# Recognizing the helical face of FliS with a nanobody

A tryptophan lies among leucines and isoleucines on the helical surface of FliS, a flagellar secretion chaperone, here from Rhodobacterales. Acidic side chains lie nearby. This surface was the target of a nanobody, mutated in successive rounds that each began from the current lead. All structures were computed, and every change in binding reflects a model's assessment of the interface, not a measurement.

Target sequence: MTISLARSRYRQAEAVGHPRIDDPHEVISVTLRELHRSLDVMVAARAKDRLPPEEHSSRALTAIYILQSSLDMERGADIAELLMQLYEFARQQVLASIRKDESALLVEARDSIADILEAWRGIGPQVKGQGK

Starting nanobody: QVQLVESGGGLVQAGGSLRLSCAASGYTSGIFAIGWFRQAPGKEREGVAAMISPLDSTLYADSVKGRFTISRDKGKNTVYLQMDSLKPEDTATYYCAAGTLVGFYLSYDQWGQGTQVTVSS

Structure prediction before any mutation:
Amino acid sequence: MTISLARSRYRQAEAVGHPRIDDPHEVISVTLRELHRSLDVMVAARAKDRLPPEEHSSRALTAIYILQSSLDMERGADIAELLMQLYEFARQQVLASIRKDESALLVEARDSIADILEAWRGIGPQVKGQGK
Amino acid sequence: QVQLVESGGGLVQAGGSLRLSCAASGYTSGIFAIGWFRQAPGKEREGVAAMISPLDSTLYADSVKGRFTISRDKGKNTVYLQMDSLKPEDTATYYCAAGTLVGFYLSYDQWGQGTQVTVSS
Repeated sequence: MTISLARSRYRQAEAVGHPRIDDPHEVISVTLRELHRSLDVMVAARAKDRLPPEEHSSRALTAIYILQSSLDMERGADIAELLMQLYEFARQQVLASIRKDESALLVEARDSIADILEAWRGIGPQVKGQGK
Repeated sequence: QVQLVESGGGLVQAGGSLRLSCAASGYTSGIFAIGWFRQAPGKEREGVAAMISPLDSTLYADSVKGRFTISRDKGKNTVYLQMDSLKPEDTATYYCAAGTLVGFYLSYDQWGQGTQVTVSS
């Protein structure tokens, strides 16, 4: 279900029919990149004492929903719980920014997502076969 | 490619303490976690503790929670495992490892050589 929403959004966002939409790892990679981009826009706007365009907050919340919904809490155990908490931290900072709370920790949220994205590895044959 | 070197193992009496060090060198980009693992003879390797890059989060196995503390130095090139209230059951070879995210799980592809911890009763 969550993967289907992400696939629909990515087909709409891609100018050309990108081939890897059905790959769950690529869906997560694209979602993380979009979230990082939206957070970066929000950070930049805050640095200039401006509100970001409203669409970036909405994109960020949608991305976080997809990422939280994609976690396999049964098989992921401690790591899935950790990622859930990191995504929830980011969600709370986006919500605070929407409420115009100047203390929102947007830089910390962005940097946390960047760490996850940098560590995220997409290798077809090395994936444990979770797709079985 | 990152290289990991453990140190600080040794022989200690039950109730004692040891501090293990994991020094990381080389290419560290993309590392999500530095974890400590242990393996006793004839048993499967098990996770002990992990230092997670975002927000310096930490994870502990239930069997060591409250007794072991993972930490990192200011340069973030060395991760420590402080082991207090050691028990004979903690006797094992201890390894540090660097992890990345593969799918929805951590994959630990780079391992140190291990350091022996022996806790006598």

Residues are numbered sequentially along each chain, without an antibody numbering scheme. All mutations were in the nanobody's binding loops, CDR1 to CDR3.

## CDR1 and CDR2 beside the acidic residues

Round 1 introduced S29G+S53K+S57I. In CDR1, S29 had hydrogen-bonded to target E118; in CDR2, S53 had rested on target D115, while S57 only grazed target L82 and L86. The variant was predicted to far outperform the starting design and became the current lead.

The nanobody shifted, and G29 gave up the hydrogen bond. K53 kept the D115 contact and added a salt bridge to E118, while I57 settled against both leucines. Complementary charge and added nonpolar contact plausibly helped, although the mutations were not tested separately.

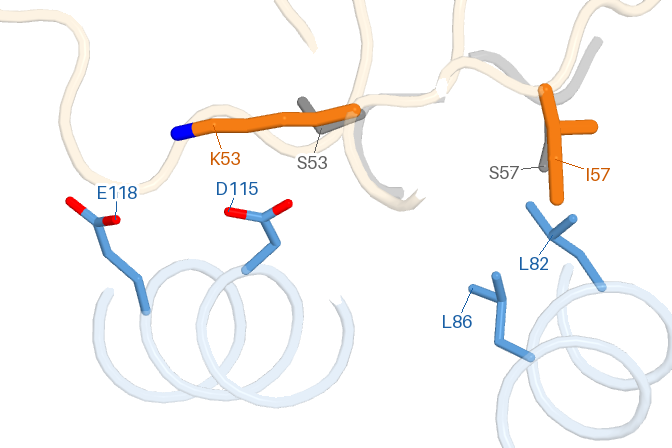
S53K and S57I near target L82, L86, D115 and E118, with old side chains gray, new ones orange and target residues blue. Dashes in these pictures mark polar contacts in a single prediction; some don't hold up in repeat predictions, and the text doesn't count them.

## The loops across the hydrophobic surface

Round 2 tested L101A+F104Q in CDR3. L101 had lain against target A119 and W120, and F104 now nestled among target I28, L71, L83 and W120. Once the pair was introduced, the predicted interaction weakened sharply. The model found no reliable placement, perhaps because shortening one side chain and making the other polar stripped hydrophobic cover from W120.

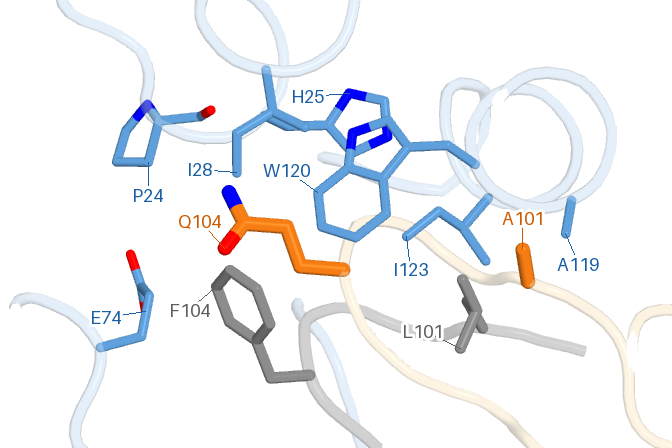
L101A and F104Q overlaid on the earlier pose, near target I28, A119 and W120.

Round 3 combined G30L+L55F+Y105F, one mutation per loop. G30 had brushed target E118 and A119, L55 had fitted against L86, F89 and S112, and Y105 had touched K132. The variant's predicted grip was far looser than before, and its position was uncertain. Added bulk at 30 or 55 may have crowded the interface, but no single cause could be identified.

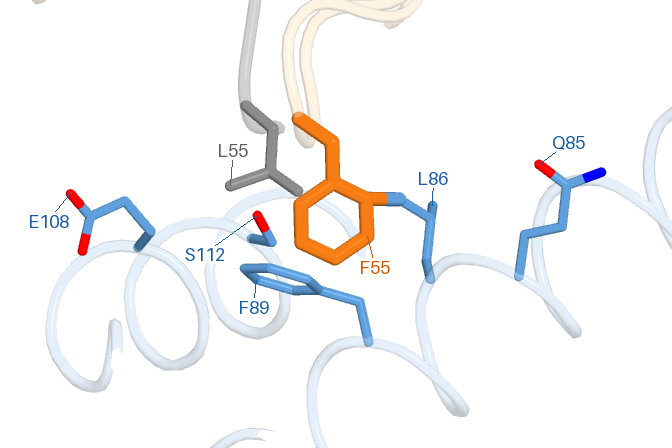
L55F beside target L86, F89 and S112.

Round 4 made Y105T+S107V in CDR3. Y105 had leaned on target K132, whereas S107 had no stable partner. This binder was predicted to outperform the current lead and replaced it. Neither new residue touched the target consistently, so contacts did not explain the gain. Both are β-branched and might have influenced the loop's shape.

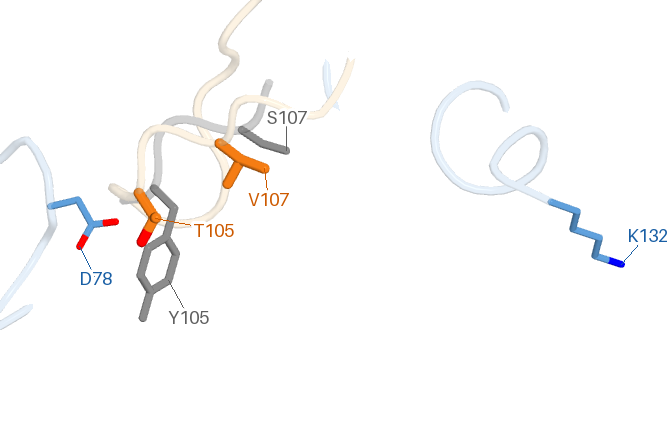
Y105T and S107V with target D78 and K132.

Round 5 introduced F32R+P54N+V102F. In CDR1, F32 had covered target L82, L83 and A119; P54 had met L86, S112 and D115, and V102 had touched I123. With these mutations, the modelled interaction weakened greatly and no dependable arrangement emerged. A charge on nonpolar surface, the loss of proline's rigidity or extra bulk at 102 could each have contributed.

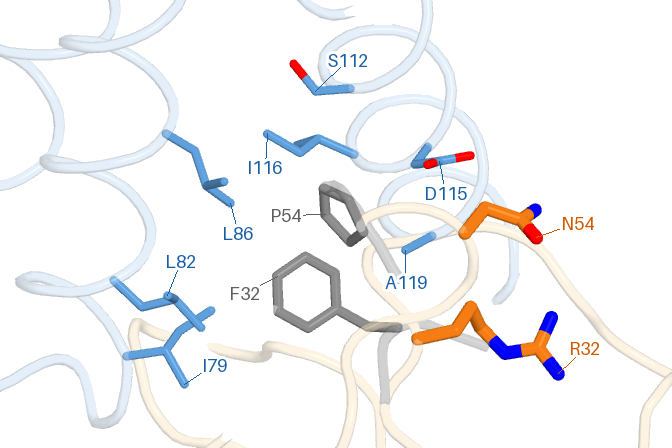
F32R and P54N overlaid on the earlier pose, near target L82, L86, D115 and A119.

## Position 104 and the surface around target W120

Round 6 combined G29Q+I57G+F104Y. G29 had skimmed target E118, I57 had covered L82 and L86, and F104 had sat among I28, L71, L83 and W120. The predicted grip was looser than before, and the lead was retained.

In a shifted pose, Y104 hydrogen-bonded to target S70, including its backbone, and stayed against L71, L83 and W120. Q29 made little contact and G57 none that lasted. Nanobody F32 lost target L82, while nanobody L59 picked up L82 and D78. Removing the isoleucine's nonpolar surface may have outweighed the new bonds.

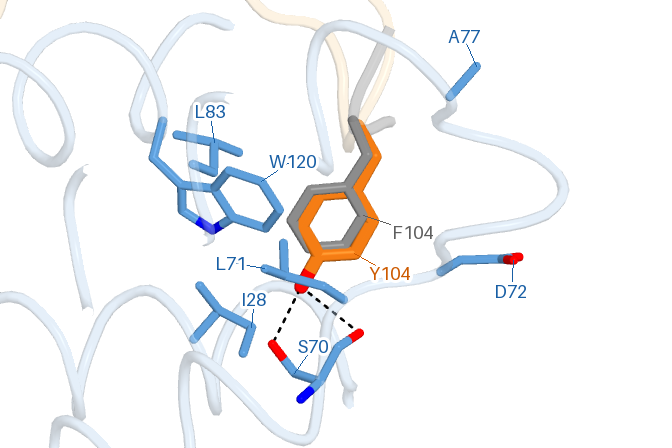
F104Y among target S70, L71, L83 and W120.

Round 7 tested F104Y alone, replacing the same phenylalanine beside target I28, L71, L83 and W120. This binder was predicted to outperform the current lead and was carried forward.

Y104 hydrogen-bonded to target S70 and lay against L71, E74, L83 and W120. As the pose adjusted, nanobody Y27 gained a hydrogen bond to the backbone of target G124, and P54 reached target I116. Tyrosine apparently suited a hydrophobic hollow with a polar rim. The comparison also implicated G29Q, I57G or both in the preceding loss.

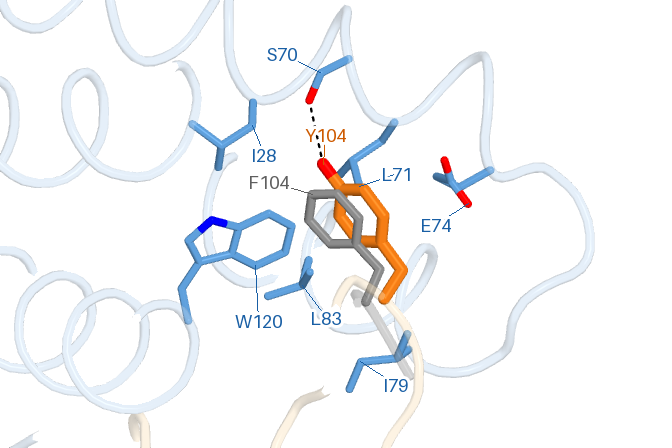
F104Y with target S70, L71, E74, L83 and W120.

## Contacts near target L82 and A119

Round 8 introduced G29E+I52K. G29 had lightly touched target I123 and G124, and I52 in CDR2 had rested on L82. Once both were changed, the predicted interaction weakened drastically, leaving no trustworthy pose. Lysine may have been a poor partner for the leucine, or glutamate may have been repelled by nearby target E118.

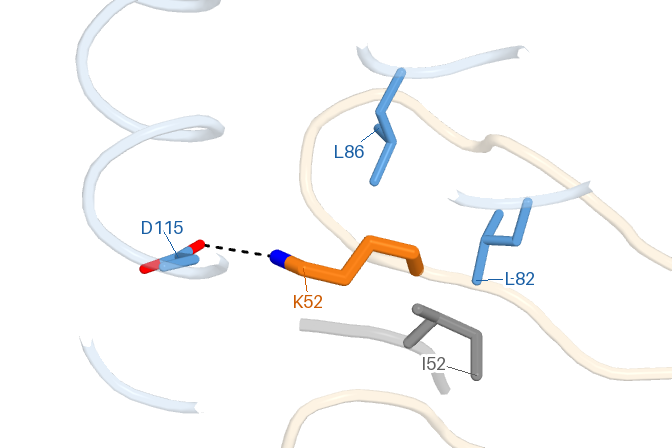
I52K near target L82, L86 and D115.

Round 9 made L101E, replacing a leucine that contacted target I79 and A119. The expected grip was far looser than before, and the model could not place the nanobody with confidence. Burying a carboxylate against these residues would cost hydration without supplying a countercharge. A need for nonpolar bulk here would also fit round 2.

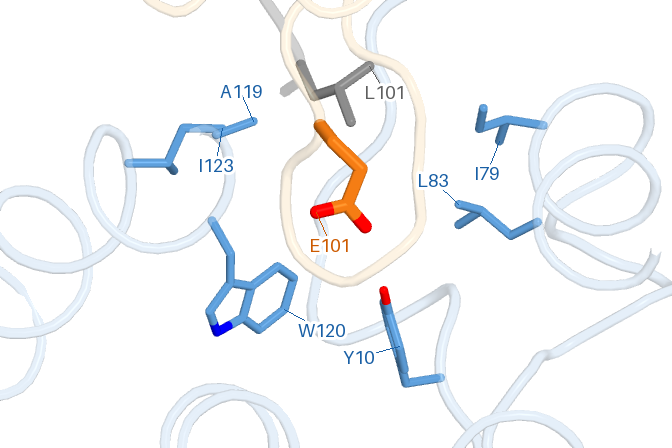
L101E near target I79, A119 and W120.

## The hollow beside target S70

Round 10 tested Y104R, replacing the tyrosine that bonded to target S70 and touched L71, E74, L83 and W120. This binder was predicted to fall far short of the current lead. R104 hydrogen-bonded to the S70 backbone but lacked the ring's packing. The pose moved, and nanobody Y27 and P54 lost target G124 and I116, respectively. A hydrogen bond apparently could not substitute for the aromatic surface.

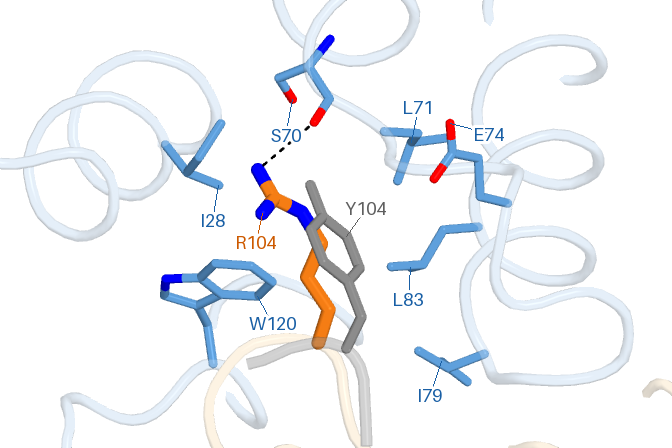
Y104R among target S70, L71, E74, L83 and W120.

## CDR2 and CDR1 along the helices

Round 11 paired I52T+L55F. I52 had touched target L82, and L55 had fitted among L86, F89, E108 and S112. With this pair, the modelled interaction weakened markedly and no convincing pose remained. Threonine offered less nonpolar surface, and phenylalanine may have been too large. L55F had now accompanied two large losses, though never alone.

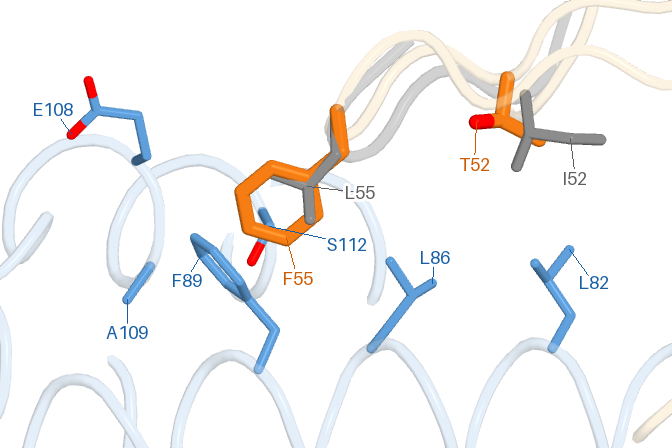
I52T and L55F overlaid on the earlier pose, near target L82, L86, F89 and S112.

Round 12 introduced G26M+G30N+F32W in CDR1. G26 had grazed target V127, G30 had skimmed E118, A119 and G122 to G124, and F32 had covered I79, L82, L83 and A119. The predicted grip was much looser than before, with no reliable placement. All three residues grew, suggesting crowding, though lost glycine flexibility could also have mattered.

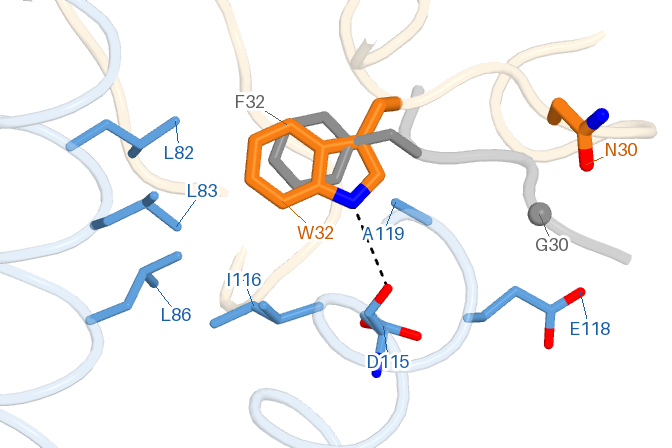
G30N and F32W near target L82, L83, E118 and A119.

Round 13 made K53L, replacing the lysine that lay against target D115 and formed a salt bridge with E118. This binder was predicted to bind far less well than the current lead, and its pose was unresolved. Leucine could not pair with either carboxylate, which suggested that positive charge mattered here, consistent with round 1.

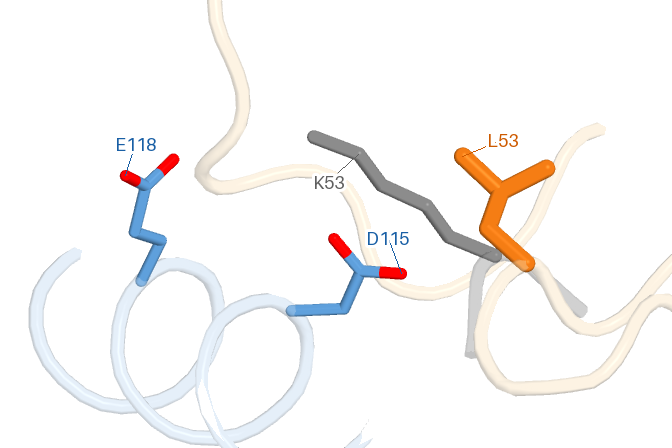
K53L beside target D115 and E118.

## Side chains near target L82 and L83

Round 14 combined I57T+T105R. I57 had rested on target L82 and L86, while T105 only brushed I79. With both introduced, the predicted interaction persisted about unaltered, and the lead stayed. T57 kept L82 but lost L86, R105 found no stable partner, and nanobody F32 lost target L83. Threonine may have preserved enough branched surface, unlike the glycine of round 6.

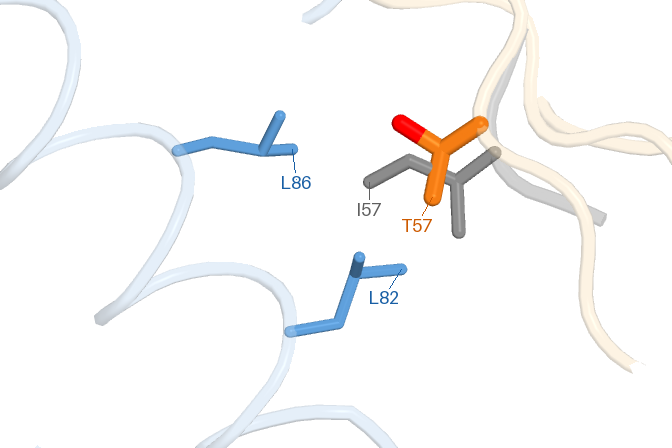
I57T beside target L82 and L86.

Round 15 tested Y104G, removing the side chain that joined target S70 to the contacts with L71, E74, L83 and W120. The predicted grip was far looser than before. G104 only grazed I79, L83 and W120, the pose shifted, and nanobody Y27 lost its bond to target G124. The emptied hollow again pointed to the ring's importance.

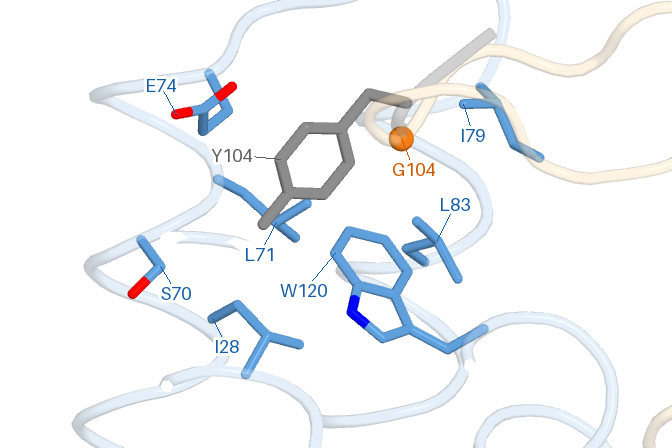
Y104G among target S70, I79, L83 and W120.

## The assembled interface

The best design came from round 7 and carried S29G+S53K+S57I+F104Y+Y105T+S107V. It was predicted to bind far better than the starting nanobody, with a confidently modelled interface.

Final nanobody: QVQLVESGGGLVQAGGSLRLSCAASGYTGGIFAIGWFRQAPGKEREGVAAMIKPLDITLYADSVKGRFTISRDKGKNTVYLQMDSLKPEDTATYYCAAGTLVGYTLVYDQWGQGTQVTVSS

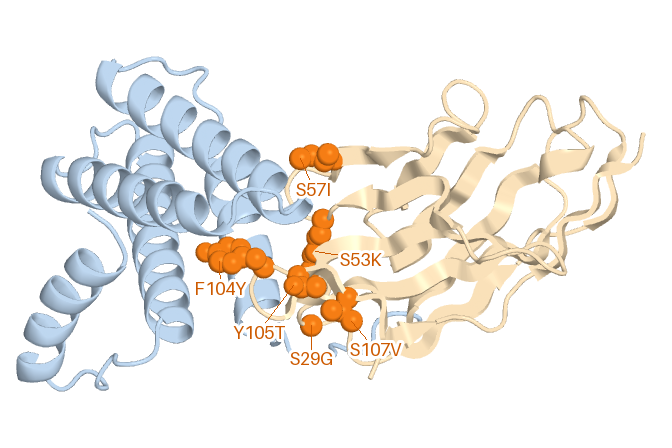
The final complex, with the target pale blue, the nanobody pale orange and side chains differing from the start as orange spheres.

The predictions favored an aromatic ring at nanobody position 104, preferably tyrosine, which covered target L71, L83 and W120 while bonding to S70. They also favored lysine at 53, facing target D115 and E118, and nonpolar leucine at 101, against I79 and A119. Single mutations supported each of these preferences.

Evidence for the rest came from combined mutations. It favored keeping F32, I52, P54 and L55 along the largely hydrophobic surface of target L82, L83, L86 and F89, with a branched residue at 57 and small residues at 29 and 30. Nanobody Y27 added a backbone bond to target G124 but was never varied. The changes to avoid, by these predictions, were placing charge against nonpolar surface, removing the ring at 104 or the charge at 53, and, less certainly, enlarging residues that already fitted closely.